User: How can a small protein grip a mostly helical surface where greasy side chains sit among acidic ones? It has to cover the first kind without stranding the charges of the second. The target is a bacterial homing endonuclease LAGLIDADG domain-containing protein.

Target sequence: MAAYKVTRQLSTAEAAYIAGLVDGEGSVTLTRKHRNENRHLGLTISSTEMQLLQFVVDAAGVGKISNKKASKPNHSHSYAYGVYNRQALQLIEQIYPHLLSYKAERCALVLCDYLRLTPRNGKYTSEMIEERKRFECQFLSIKP

The starting minibinder, 83 residues long: MTPEEVAAALVAARSDEEVERILAQVAGASFEELARLLDELERHRRRLPRRQIMIGLMRIERHLSLDERRRLRERAEEVLRPQ

Modelled complex:
Amino acid sequence: MAAYKVTRQLSTAEAAYIAGLVDGEGSVTLTRKHRNENRHLGLTISSTEMQLLQFVVDAAGVGKISNKKASKPNHSHSYAYGVYNRQALQLIEQIYPHLLSYKAERCALVLCDYLRLTPRNGKYTSEMIEERKRFECQFLSIKP
Amino acid sequence: MTPEEVAAALVAARSDEEVERILAQVAGASFEELARLLDELERHRRRLPRRQIMIGLMRIERHLSLDERRRLRERAEEVLRPQ
Repeated sequence: MAAYKVTRQLSTAEAAYIAGLVDGEGSVTLTRKHRNENRHLGLTISSTEMQLLQFVVDAAGVGKISNKKASKPNHSHSYAYGVYNRQALQLIEQIYPHLLSYKAERCALVLCDYLRLTPRNGKYTSEMIEERKRFECQFLSIKP
Repeated sequence: MTPEEVAAALVAARSDEEVERILAQVAGASFEELARLLDELERHRRRLPRRQIMIGLMRIERHLSLDERRRLRERAEEVLRPQ
């Protein structure tokens, strides 16, 4: 039976720590596999230090760690934590007040509009399609 | 401008640029003044340019302490984030 996994309630210390990892080594993204798909929310953190990512998994109770291929043979192996969609939004709700980088602005956008512009039934009105396009453009324009 | 006047202007704003200009006028405001602005916005039940207001507040909050920024963002989520 698939469990309904929700993000754990973080302590203030846990939320601030994860926000620091996201500020330094993480990304808040809207991505898609195909041009004909809407983009979906992701939060990722990259590190060569597995214990940092394991802490995020343990504290948040959601998300997964994957291996990343080294870009060159003599580089350290690295890992990525990833969490997506509503689970990512639930984590963002808690870390957002602590973020200090440009990623906080990306988080503000998704906190305001992601759910409204991502209907559960997948049915988009023409007005929502246009609003979604503007939302994605605005999000992607937020850079360091 | 008073918090009430800023809130009224934000409710009437017609573009992202107008929201930015209005919020720039309260750059340097204290936490208490920005919190009062959010209280005034909560009283307005009309459509708000919510994400532009949240972004604009983050751009003018940088003089606040880290604790004040956290508290302001938490309040802004309560007021501006749709249910």

Expert: The binder meets that surface mainly with its fourth and fifth helices. All structures and binding effects here are computed rather than measured, and may be mistaken. Each mutant is made from the running best and compared with it, beginning with your starting design.

User: What would you expect Arg69Ile to do to the strength of binding, if anything?

Expert: Probably weaken it. Binder Arg69, in helix 5, only grazes target Leu100, yet with isoleucine the binder has no reliable placement. So faint a contact does not explain the loss. Arginine stays.

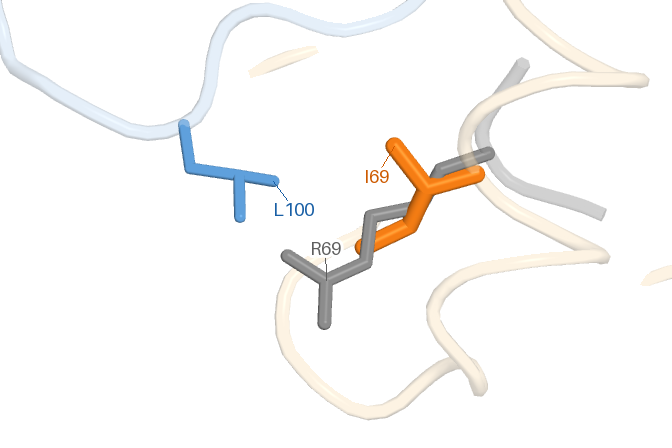
Arg69Ile beside target Leu100, with the old side chain gray, the new one orange and the target blue. In every panel, a dashed line is a polar contact in that particular model; some don't hold up in repeat predictions, and the text doesn't count them.

User: Is binding better after Ile55Lys, or not?

Expert: No, it is predicted to be far worse. Binder Ile55, in helix 4, rests against target Leu109, and the lysine mutant cannot be placed with confidence. A charge is probably costly beside that leucine, where it would lose some of its surrounding water. Isoleucine stays.

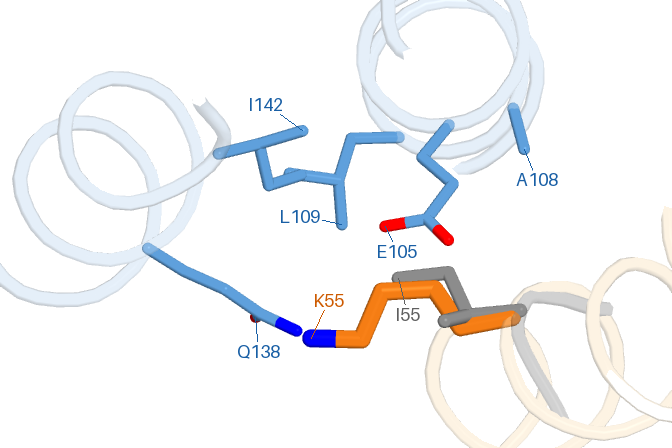
Ile55Lys laid onto the earlier pose, near target Glu105, Ala108 and Leu109.

User: Is binding lost with Arg73Tyr?

Expert: Yes, predicted binding declines sharply. From helix 5, binder Arg73 hydrogen-bonds to the backbone of target Tyr96 and Leu99 while lying against Tyr96 and Pro97. The mutant has no dependable bound arrangement and is dropped. A rigid phenol probably cannot reproduce arginine's reach and multiple hydrogen-bond donors.

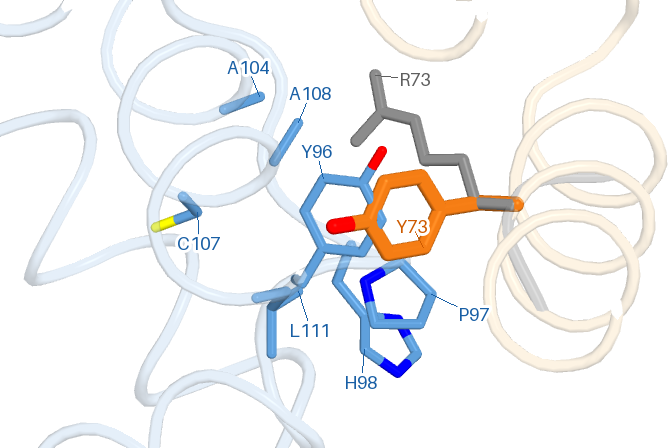
Arg73Tyr overlaid on the earlier pose, with target Tyr96, Pro97 and His98.

User: What should Met58Lys do to binding?

Expert: Probably weaken it greatly. Binder Met58, in helix 4, nestles among target Tyr96, Ala104, Glu105 and Ala108. With lysine, the docking is uncertain. Despite the nearby glutamate, this spot seems to call for a nonpolar group, and the substitution is not kept.

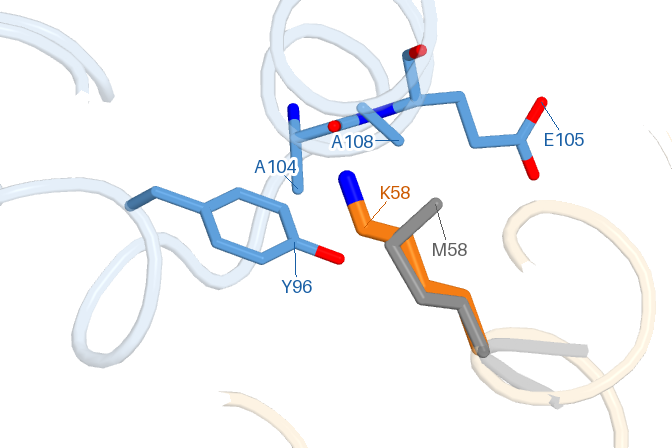
Met58Lys on the earlier pose, among target Tyr96, Ala104, Glu105 and Ala108.

User: Is binding better after Glu74Asp?

Expert: No, it is computed to be much worse. Binder Glu74, in helix 5, leans on target Pro97. Aspartate keeps the charge but is one carbon shorter, and no trustworthy complex emerges. That contact alone hardly explains so large a drop. Glutamate remains.

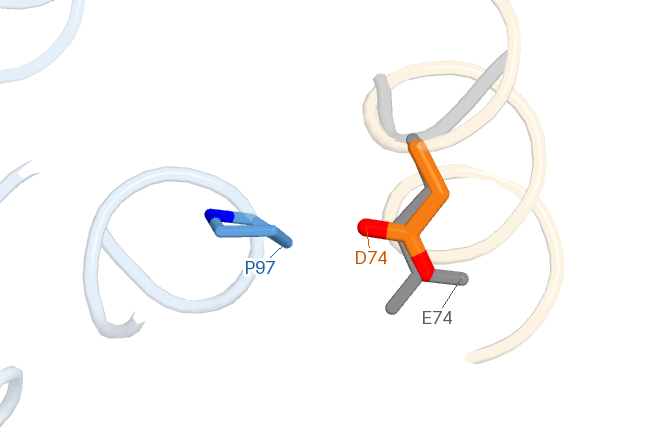
Glu74Asp superimposed on the earlier pose, beside target Pro97.

User: Does Arg73Met cost any binding?

Expert: Yes, modelled binding declines, and the binder's position becomes unclear. Methionine is flexible like arginine, but its side chain cannot donate hydrogen bonds to the backbone of target Tyr96 and Leu99. This suggests that nonpolar contact is not enough here. Arginine is retained.

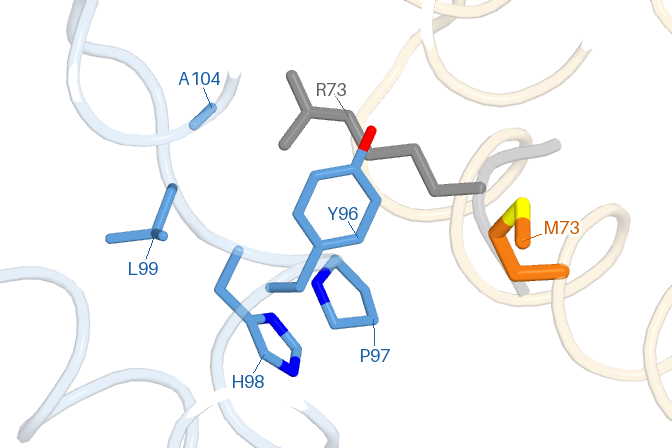
Arg73Met near target Tyr96, Pro97 and Leu99.

User: What do you expect from Arg73Phe?

Expert: Probably far weaker binding, so it is set aside. No convincing bound structure replaces arginine's hold on the target backbone. Both aromatic replacements fare worse than methionine, perhaps because a stiff ring adds a poor fit to the missing hydrogen bonds.

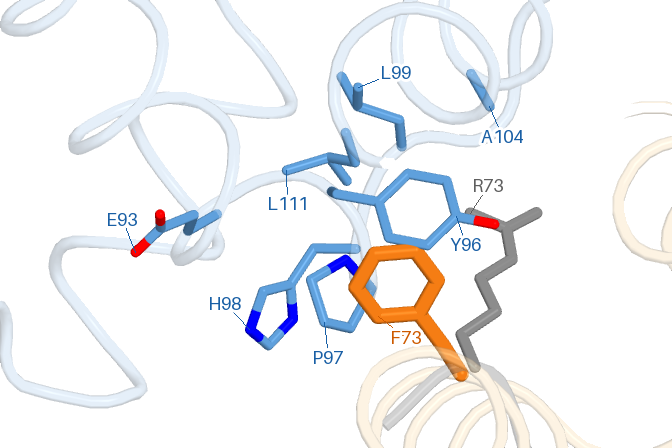
Arg73Phe laid onto the earlier pose, by target Tyr96, Pro97 and Leu99.

User: Does Arg62Ile improve binding, or not?

Expert: No, the prediction is far worse. Binder Arg62 sits in a loop and has no lasting partner on the target in this design, yet the isoleucine mutant has no clear docking position. The contacts leave this unexplained. Arginine stays.

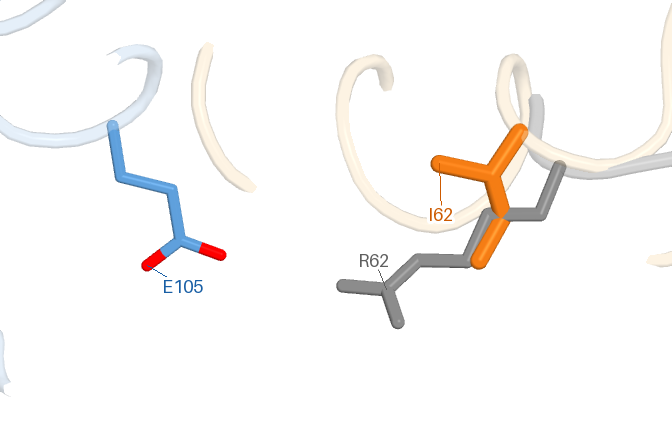
Arg62Ile overlaid on the earlier pose, near target Glu105.

User: Is binding lost with Gln52His?

Expert: No, it is predicted to be roughly preserved. Binder Gln52, in helix 4, hydrogen-bonds to target Gln138, which histidine merely brushes. Meanwhile binder Leu66 gains contact with target Leu100. The changes may offset each other, or the bond may be worth little. The starting design remains the running best.

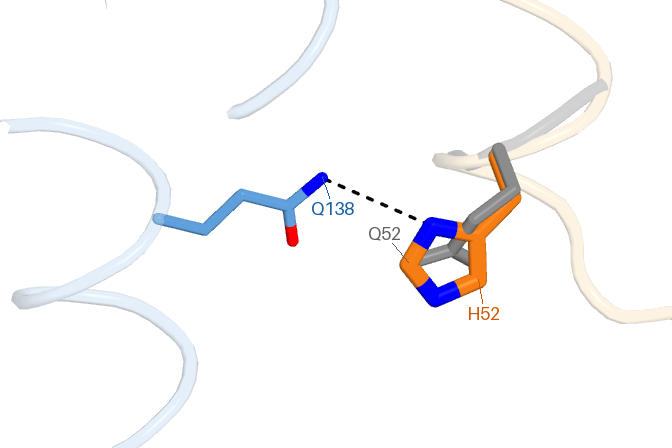
Gln52His beside target Gln138.

User: How would you expect Arg62Leu to affect binding?

Expert: It probably weakens it severely, and is discarded. As with isoleucine, replacing this loop arginine leaves the complex poorly defined, though no steady contact is removed. Its positive charge may help near the target's acidic residues, or the loop may tolerate greasy side chains badly.

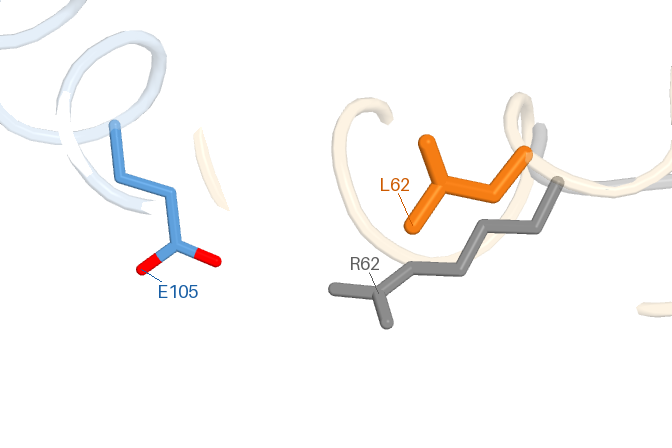
Arg62Leu on the earlier pose, near target Glu105.

User: Is binding better after Met58Val, or not?

Expert: Better, yes, and by a large predicted margin. Valine keeps methionine's contacts with target Tyr96, Ala104 and Glu105 but gives up Ala108. Binder Arg59 now lies against target Glu105 and binder Leu66 meets target Leu100, while binder Glu74 leaves target Pro97. A compact nonpolar side chain may let its neighbours settle more snugly. This mutant becomes the running best.

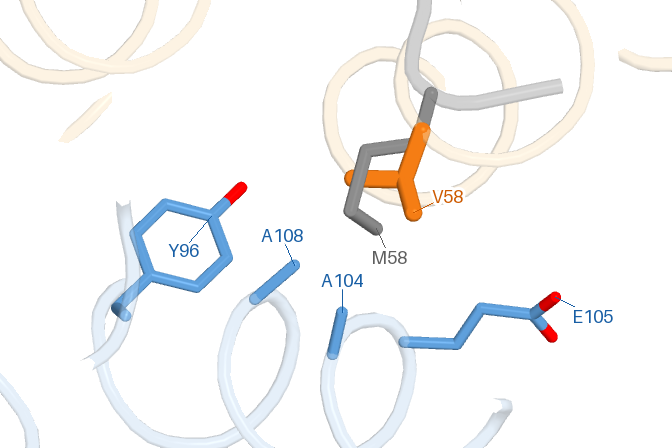
Met58Val among target Tyr96, Ala104, Glu105 and Ala108.

User: Is binding lost with Arg59Pro?

Expert: Yes, computed binding declines. Binder Arg59, in helix 4, lies along target Glu105 and forms a salt bridge with it, whereas proline scarcely reaches it. Binder Ile55 gains target Ala108, and binder Arg51 loses target Leu109. The missing charge pair and proline's tendency to disrupt helices could both contribute. Arginine stays.

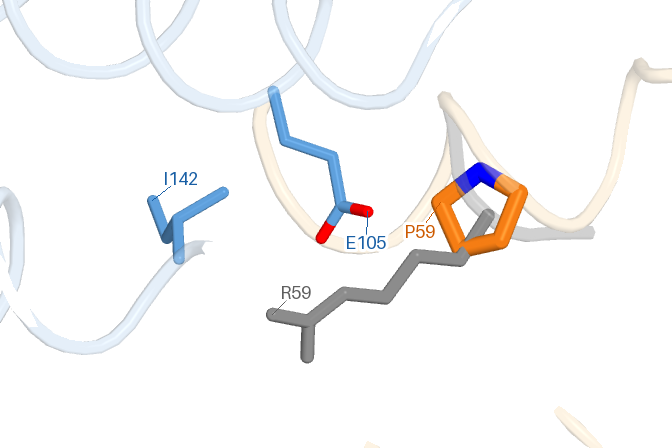
Arg59Pro with target Glu105 and Ile142.

User: What would Glu77Leu do to binding strength, if anything?

Expert: Probably strengthen it. Binder Glu77, in helix 5, touches target Tyr96. Leucine keeps that contact and adds target Leu111, and binder Glu74 returns to target Pro97. A hydrocarbon likely suits the tyrosine and leucine surfaces better than a carboxylate does. Glu77Leu joins Met58Val in the running best.

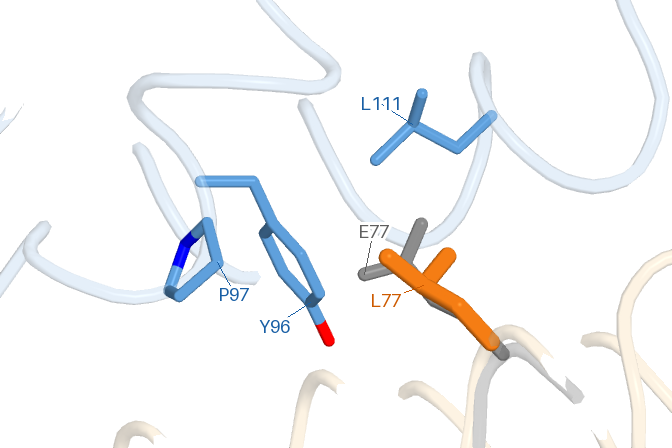
Glu77Leu beside target Tyr96, Pro97 and Leu111.

User: Is binding better after Arg51Leu?

Expert: No, it is modelled as worse. Binder Arg51, in helix 4, contacts target Leu109, Cys112, Asp113 and Phe135. It forms a salt bridge with target Asp113 and a hydrogen bond with Gln138, though it sits near the like charge of target Arg116. Leucine retains only Leu109 and Cys112. Binder Ile55 also loses target Leu109, and binder Val58 loses target Ala104 and Glu105, suggesting that the helix sits less well. The running best is unchanged.

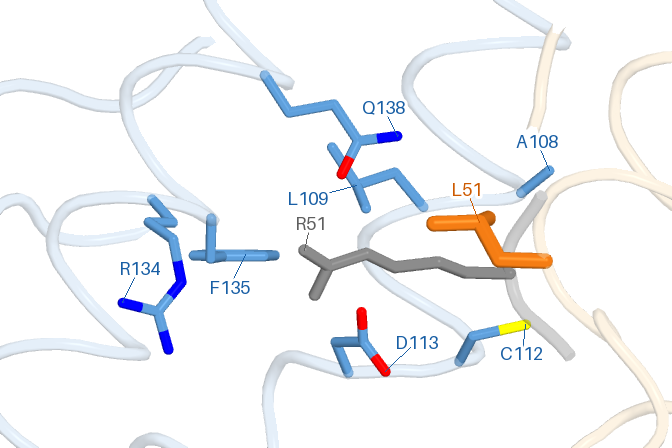
Arg51Leu among target Leu109, Cys112, Asp113, Phe135 and Gln138.

User: Is binding lost with Arg51Ala?

Expert: No, the prediction is a gain. Alanine also retains only target Leu109 and Cys112, but the sole loss elsewhere is between binder Val58 and target Ala104. Arginine's polar bonds thus appear dispensable. Both replacements remove the charge near target Arg116, and alanine may do so without the awkward fit of leucine's branched bulk. Arg51Ala is carried forward.

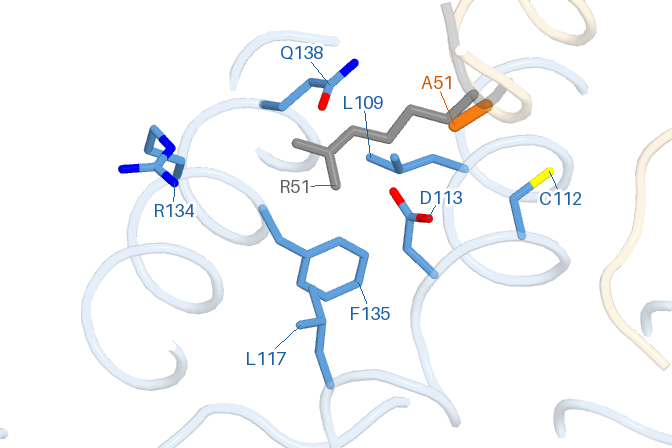
Arg51Ala with target Leu109, Cys112, Asp113 and Gln138.

User: What effect would you expect from Val58Trp?

Expert: Probably weaker binding. Binder Val58 now touches target Tyr96 and Glu105. Tryptophan keeps Glu105 and reaches target Ser101 and Ala104, but leaves Tyr96. Binder Arg50 gains target Cys112 and binder Leu77 gains target Pro97, while binder Gln52 loses its bond to target Gln138 and binder Arg81 parts from target Leu111. The large ring seems to shift the interface unfavorably, so valine stays.

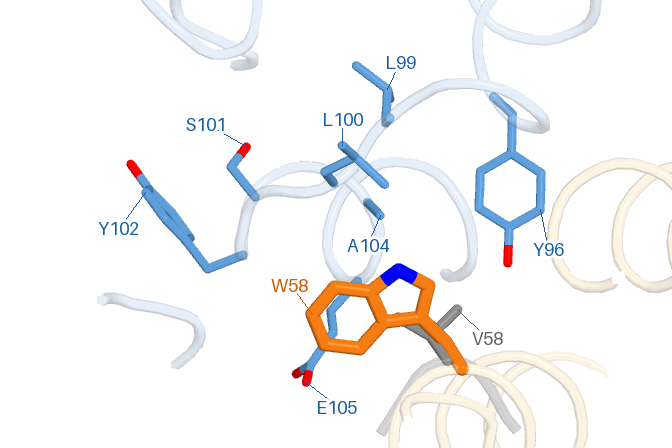
Val58Trp near target Tyr96, Ser101, Ala104 and Glu105.

User: Is binding better after Arg70Lys, or not?

Expert: Not better; it is predicted to be about the same. In binder helix 5, lysine rests on target Pro97 and His98 just as arginine does, although binder Arg81 fits less closely against target Glu93. Either long, positive side chain seems to serve, and the running best keeps arginine.

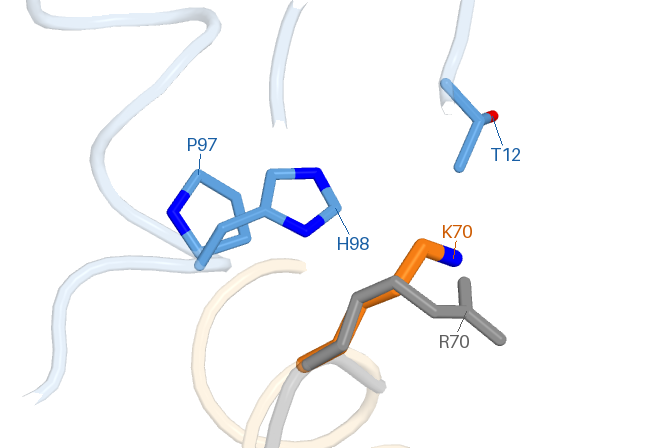
Arg70Lys beside target Pro97 and His98.

User: Which design comes out best overall?

Expert: Arg51Ala/Met58Val/Glu77Leu, which is predicted to bind far better than the start and has a confidently modelled interface.

Its sequence: MTPEEVAAALVAARSDEEVERILAQVAGASFEELARLLDELERHRRRLPRAQIMIGLVRIERHLSLDERRRLRERALEVLRPQ

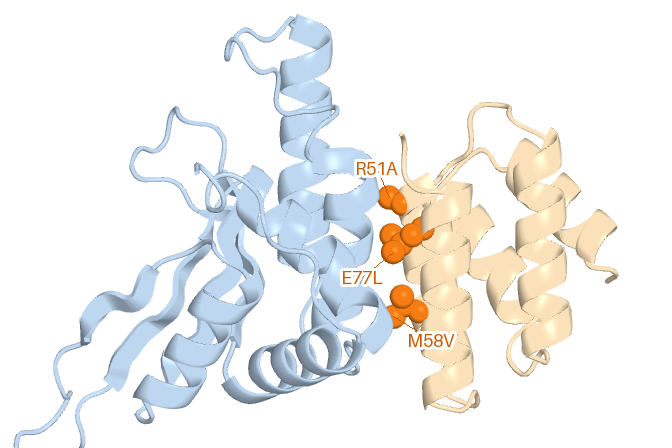
The final complex, with the target pale blue, the binder pale orange and the Arg51Ala/Met58Val/Glu77Leu side chains as orange spheres.

User: What does this target want from a binder?

Expert: The predictions favor nonpolar side chains of modest size across its hydrophobic patch. Binder Ala51 meets target Leu109 and Cys112, binder Val58 meets target Tyr96 and Glu105, and binder Leu77 spans target Tyr96 and Leu111. Binder Met54 covers target Tyr96, Ala108 and Cys112, though no mutant tests it.

Around that patch, they favor long, charged side chains. Binder Arg73 donates hydrogen bonds to the target backbone at Tyr96 and Leu99. Binder Arg59 and Arg62 both pair with target Glu105 in the final model, which may explain the earlier sensitivity of position 62. Binder Arg81, also untested, pairs with target Glu93. There is some freedom at binder position 52, which accepts histidine, and at 70, which accepts lysine.

On the binder, the predictions argue against lysine at 55 or 58, tryptophan at 58, leucine at 51, proline at 59, shortening Glu74, and trading the arginines at 62, 69 or 73 for hydrophobic or aromatic residues.